Q: The target is the crossover junction endodeoxyribonuclease RuvC: MIILGIDPGLQHTGWGVVSYENAHLKYLAGGVIHSNAKDTMAHRLKTLHDGLAKVIDVYKPNSIGIEEVYVNSNPRTSLKLGQARGMGFLAAANAMVDIHEYSPKEIKKGLVGTGNADKTQVDFMVKTLLPGVVMESNDMSDALAVAICHAHSLKSSLFNLKSMR

The starting minibinder is: QSSFFFFIKNLSPEDKRKLKEKFRELKERHGSDLNLSDEELVELIQYFVGIITSLGVEVDVSAYTKEDLENLRKFFVEDEEYIFFIQ

The two are predicted to dock like this:
Amino acid sequence: MIILGIDPGLQHTGWGVVSYENAHLKYLAGGVIHSNAKDTMAHRLKTLHDGLAKVIDVYKPNSIGIEEVYVNSNPRTSLKLGQARGMGFLAAANAMVDIHEYSPKEIKKGLVGTGNADKTQVDFMVKTLLPGVVMESNDMSDALAVAICHAHSLKSSLFNLKSMR
Amino acid sequence: QSSFFFFIKNLSPEDKRKLKEKFRELKERHGSDLNLSDEELVELIQYFVGIITSLGVEVDVSAYTKEDLENLRKFFVEDEEYIFFIQ
């Protein structure tokens, strides 16, 4: 099973791809899609969408996880983040791939066993669970965290269905 | 605050006891101090991950670089808080 994780951002959208087979989690790829702040909003959003669509076309994920955005005291930043996040949903829909949302607490709980983990603990677990990964940025690390969380959530859902029988 | 201490502070008493026993087993296997071999370090990491995440996930340890192992050794061996934990 191939899983894509997305950490949305207007200037920087992180992405990470992992495989999960027979209890083995493996790093496949990761990176960051950059948009230029001097471009129009329409072109920036197109850049994010086209970049994610290319990642989906190359790696052919079976399922996608994406981080939920938290609305903070800066409405403009929250709106822009929502617009960037929308490009992930559009790319998934166009490729006919299911996409699932995760809160920061769900991601932390999936990786560290508690929703109160800090960034250092999350990054430690990402590197420990994905041997040989070379991190390009924090955005890539955050996207891989989403992918790992989604892999674990999918396994738990399949296990729960089987145990109900 | 140490990363190791933060991971263990919320463990159940049973999981803390299991982790303490694993450290003591490894210490006694290859000498009195905590100079773990690379194989022992990997064994400890797999055990630790199994306790912390509660996942049935096996880590592909053959993909660890020398830098990865050095950083993981610093996490487990150079953090003196684990020494107090296993005493």

A: All structures and binding outcomes here are computed predictions, with no experiment behind them.

Q: Binder Leu55, in a loop, rests against target His152, and binder Asp68, in helix 4, hydrogen-bonds to the backbone of target Gly132. Up, down or flat: predicted binding after Leu55 to Met and Asp68 to Gln?

A: Up, and this mutant becomes the reference, the design to build on and compare against. Met55 reaches target Ile148 as well as His152, while Gln68 only grazes the target. Methionine's longer, flexible chain may fit better, though neither substitution is tested alone.

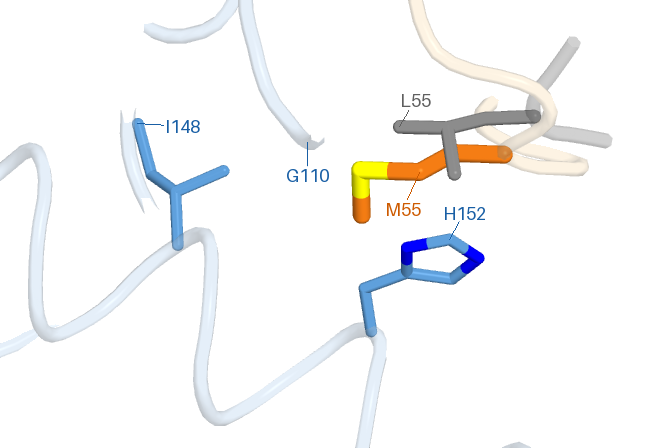
Leu55 to Met, with the old side chain gray, the new one orange, and target Gly110, Ile148 and His152 blue. Dashes in these pictures mark polar contacts in a single prediction; the description keeps to bonds found in a majority of the models.

Q: Binder Met55 touches target Ile148 and His152, and binder Phe75, in helix 4, meets target Phe124. True or false: Met55 to Asn with Phe75 to Ile weakens predicted binding.

A: True, by a lot. Asn55 leaves both partners and only brushes target Lys155, while Ile75 still meets Phe124. Lost nonpolar contact is a likely cause.

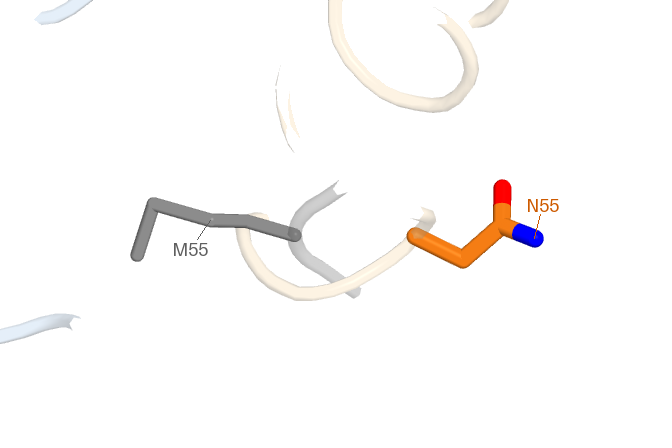
Met55 to Asn, with the old binder laid onto the new pose and no target residue near enough to draw.

Q: Binder Phe6, in helix 1, lies against target Val112, Thr114, Ala117 and Gln121. What does Phe6 to Ser do to the interaction, together with Phe75 to Val beside target Phe124?

A: It loosens the modelled interaction. Ser6 scarcely reaches Gln121, although Val75 keeps its partner. Serine is probably too small to cover the patch under the ring.

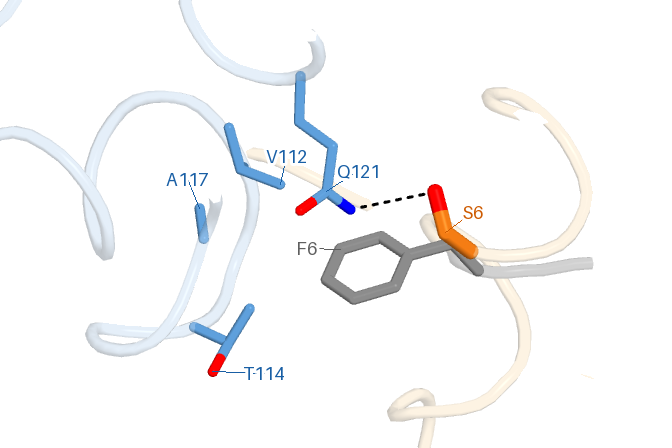
Phe6 to Ser, with target Val112, Thr114, Ala117 and Gln121.

Q: The binder's loop residue Gly56 skims target Ala23 and Lys155, and its Leu72, in helix 4, contacts target Phe124. Is binding up, down or flat after Gly56 to Gln and Leu72 to Asn?

A: Sharply down in the prediction. Gln56 makes a backbone hydrogen bond to target Tyr20, and Asn72 trades Phe124 for a hydrogen bond to target Thr128. The new bonds apparently cannot replace the hydrophobic packing.

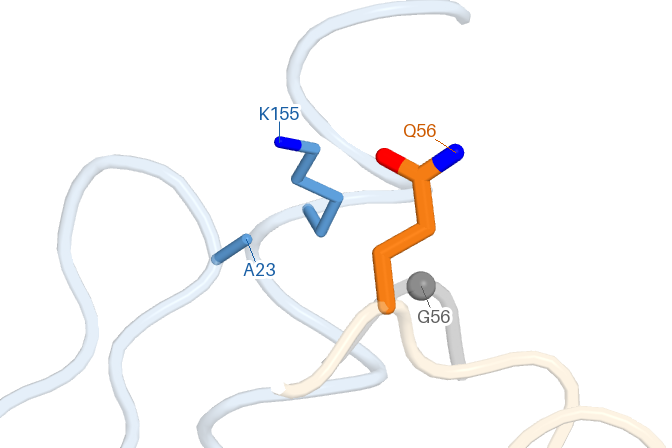
Gly56 to Gln, with target Ala23 and Lys155.

Q: Binder Gln1 has no lasting contact, while Phe7, in helix 1, nestles among target Val112, Gln121, Phe124 and Met125. True or false: Gln1 to Asn with Phe7 to His makes a weaker binder.

A: True, it is predicted to be much weaker, and it cannot be placed reliably on the target. The likelier cause is polar histidine in a largely hydrophobic site.

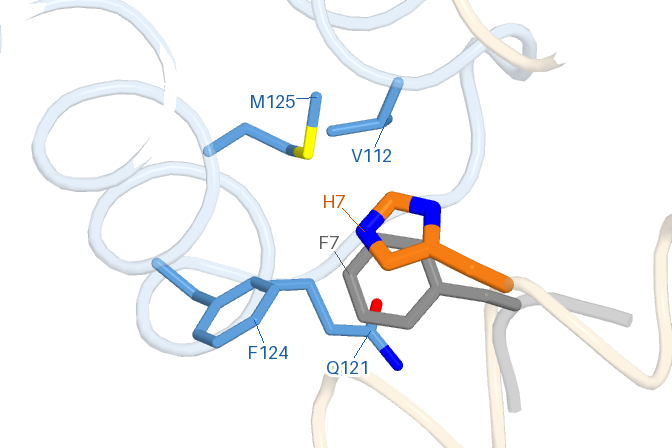
Phe7 to His, with target Val112, Gln121, Phe124 and Met125.

Q: Binder Thr53, in helix 3, lightly touches the target around Gly110 and Leu111, and binder Ala63, in a loop, sits against target Pro131. Say what Thr53 to Ser and Ala63 to Arg do.

A: They loosen the predicted interaction, despite new hydrogen bonds to the target backbone, from Ser53 to Gly110 and from Arg63 to Tyr27 and Gly132. Arg63 comes close to target Lys26, so charge repulsion may contribute. Binder Val49 also loses target Leu129.

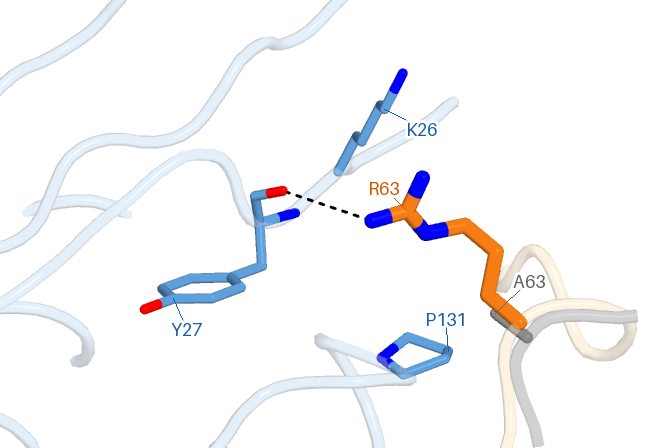
Ala63 to Arg, with target Lys26, Tyr27 and Pro131.

Q: Binder Ile52, in helix 3, contacts target Val112 and Met125. Up, down or flat after Ile52 to Tyr, plus Ala63 to Val beside target Pro131?

A: Computed binding is far down. Both new side chains keep the old partners, and binder Met55 loses target Ile148. Tyrosine may be too bulky here, but the contacts do not explain so large a drop.

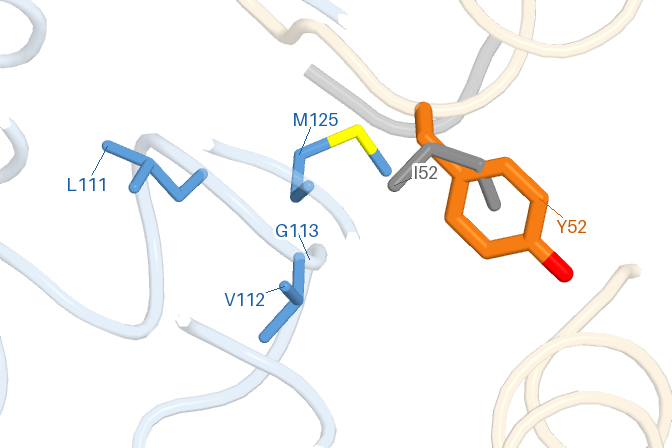
Ile52 to Tyr, with target Leu111, Val112, Gly113 and Met125.

Q: The binder's loop residue Glu58 pairs backbones with target Ala23 and hydrogen-bonds to His24. Binder Asn71, in helix 4, has no stable contact. True or false: Glu58 to Val with Asn71 to Glu weakens binding.

A: False, predicted binding strengthens, and this mutant becomes the reference. Val58 gives up the His24 hydrogen bond but pairs backbones with both target Ala23 and Leu25. Binder Val59 gains target Leu129, and binder Asp60 gains target Lys26. Valine favors an extended backbone, which may suit pairing with this target strand. Glu71 makes no steady contact, though an indirect effect is possible.

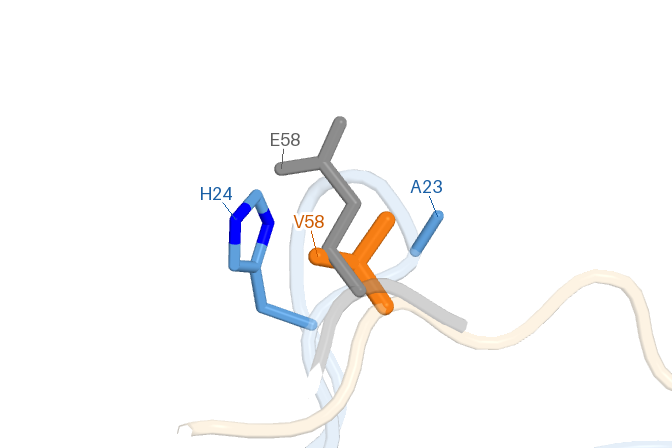
Glu58 to Val, with target Ala23 and His24.

Q: Ser2, near the binder's N terminus, has no settled partner, and Gly56 skims target Ala23 and Lys155. What do Ser2 to Val and Gly56 to Asp do to the interaction?

A: They tighten it in the model, and both enter the reference. Val2 lies against target Thr120 and Phe124. Asp56 forms a salt bridge with target Lys155 and a backbone hydrogen bond to Tyr20. Added hydrophobic cover and charge pairing could each help.

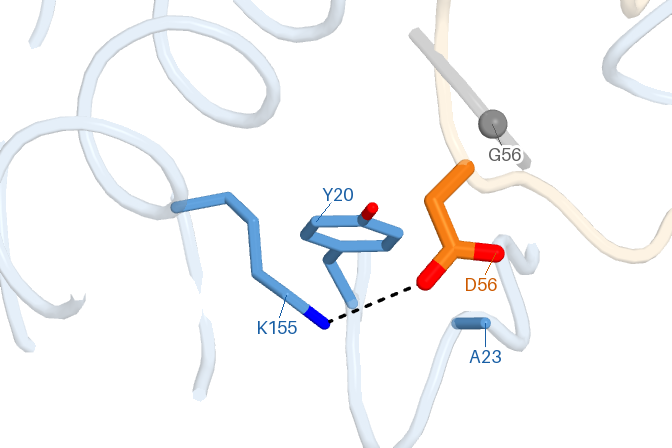
Gly56 to Asp, with target Tyr20, Ala23 and Lys155.

Q: Binder Ser54, in a loop, hydrogen-bonds through its backbone to target His152, and binder Phe75 meets target Phe124. Up, down or flat after Ser54 to Phe and Phe75 to Leu?

A: Predicted binding falls steeply. Both contacts survive, but binder Val49 and Ile52 lose target Met125, and binder Val57 loses target Leu129. The changed shapes may shift the neighboring packing.

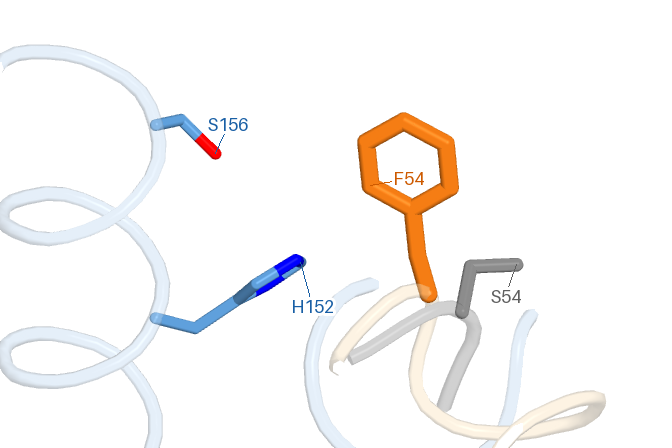
Ser54 to Phe, with target His152 and Ser156.

Q: Binder Ile52 touches target Val112 and Met125, and binder Leu72 touches target Phe124. True or false: Ile52 to Val with Leu72 to Gln makes a weaker binder.

A: True, it is expected to be weaker. Val52 no longer reaches Met125, while Gln72 keeps Phe124 and hydrogen-bonds to target Thr128. A shorter chain at one site and a polar one at the other probably erode hydrophobic contact.

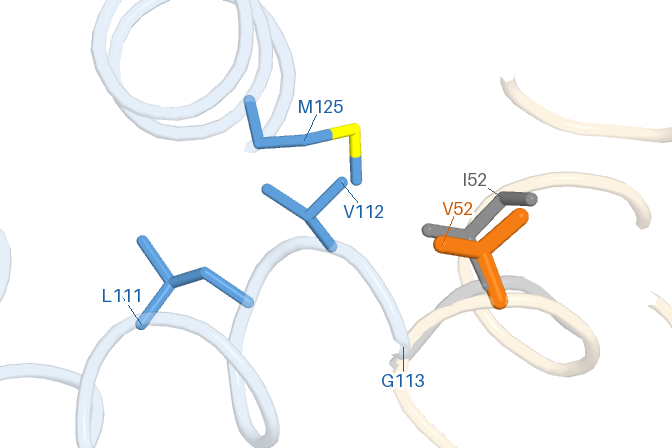
Ile52 to Val, with target Leu111, Val112, Gly113 and Met125.

Q: The binder's loop residue Asn10 grazes target Thr114, and its Met55 now lies against target Tyr20, Ala151 and His152. Say what Asn10 to His and Met55 to His do.

A: Nothing notable; the predicted interaction holds, and the reference stays. His10 settles against Thr114, while His55 keeps only His152 and binder Asp56 loses its salt bridge. Gains and losses may cancel.

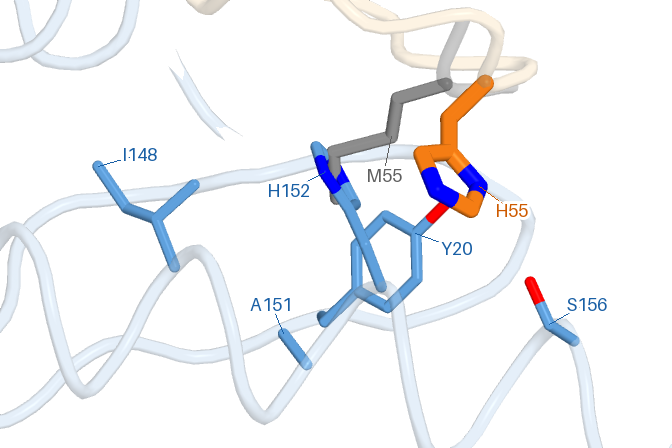
Met55 to His, with target Tyr20, Ile148, Ala151, His152 and Ser156.

Q: In the binder's loop, Val59 contacts target Leu129 and Pro131. Binder Tyr64 also touches Pro131 and hydrogen-bonds to the backbone of target Thr128. Up, down or flat after Val59 to Ala and Tyr64 to Glu?

A: Far down, by prediction, with no dependable bound arrangement. Shrinking valine and swapping a ring for a charge probably strips the nonpolar cover from Pro131.

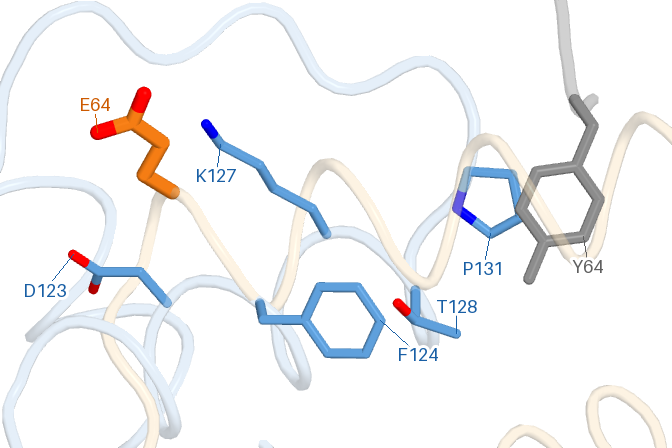
Tyr64 to Glu, laid onto the reference pose, with target Asp123, Phe124, Lys127, Thr128 and Pro131.

Q: Binder Asp60 rests against target Lys26, and binder Gln68 now hydrogen-bonds to the backbone of target Gly132. True or false: Asp60 to Thr with Gln68 to Thr weakens binding.

A: True, modelled binding is far weaker, and the mutant's placement is uncertain. Threonine removes a negative charge near Lys26 and may be too short to reach Gly132; either could matter.

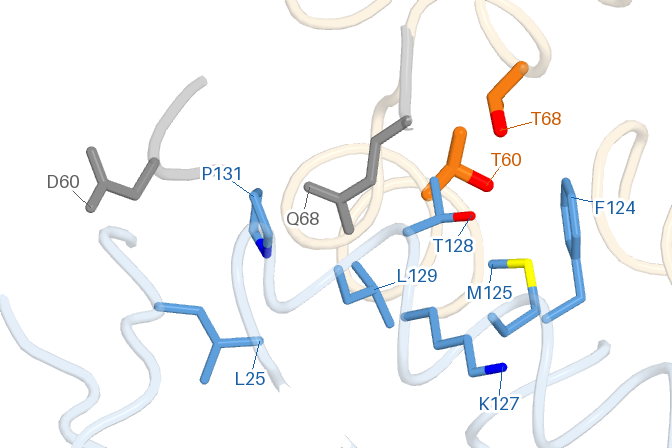
Asp60 to Thr and Gln68 to Thr, laid onto the reference pose, with target residues including Leu25, Lys127, Thr128 and Pro131.

Q: Binder Phe7 sits among target Val112, Gln121, Phe124 and Met125, and binder Asp56 bonds with target Tyr20 and Lys155. What do Phe7 to Glu and Asp56 to Arg do?

A: They greatly loosen the predicted interaction, leaving no trustworthy pose. Glutamate would put a charge in a hydrophobic site, and arginine would face the positive Lys155, so both are plausible causes.

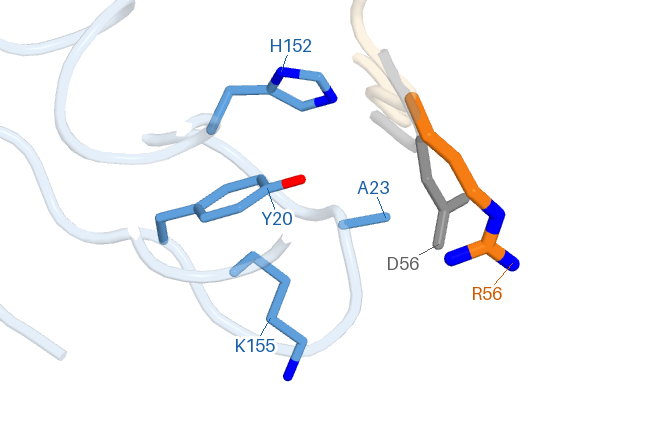
Asp56 to Arg, with target Tyr20, Ala23, His152 and Lys155.

Q: Which design is best overall?

A: The one carrying Ser2 to Val, Leu55 to Met, Gly56 to Asp, Glu58 to Val, Asp68 to Gln and Asn71 to Glu. Its interface is confidently modelled, and its predicted binding is far better than at the start: QVSFFFFIKNLSPEDKRKLKEKFRELKERHGSDLNLSDEELVELIQYFVGIITSMDVVVDVSAYTKEQLEELRKFFVEDEEYIFFIQ

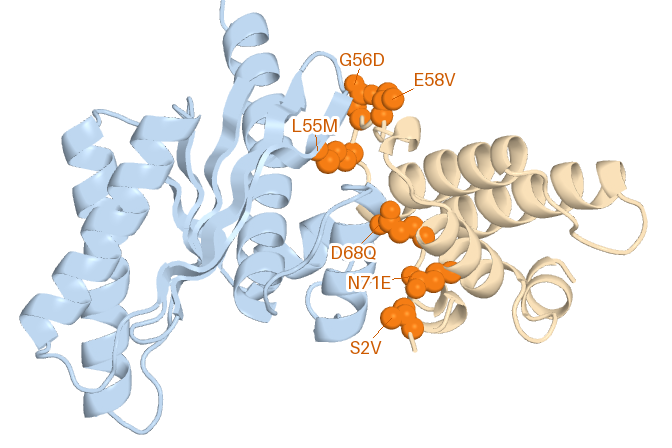
The final complex, with the target pale blue, the binder pale orange and the changed side chains as orange spheres.

Q: What does this target want from a binder?

A: The predictions favor hydrophobic cover over target Val112, Phe124 and Met125 and the nearby Gln121. The binder supplies it with phenylalanines at 6, 7 and 75 and the aliphatic Val2, Val49, Ile52 and Leu72.

Along the binder's loop, they favor Met55 against target His152, an acid at 56 facing target Lys155, and Val58 pairing backbones with target Ala23 and Leu25. They also favor keeping binder Val59 and Tyr64 around target Pro131, Asp60 near target Lys26, and Gln68 within reach of target Gly132.

They disfavor shrinking the hydrophobic anchors or making them polar, even for an extra hydrogen bond, as well as large rings at binder positions 52 and 54 and arginine near the target's lysines. Because the substitutions come in pairs, each single-position preference remains an inference.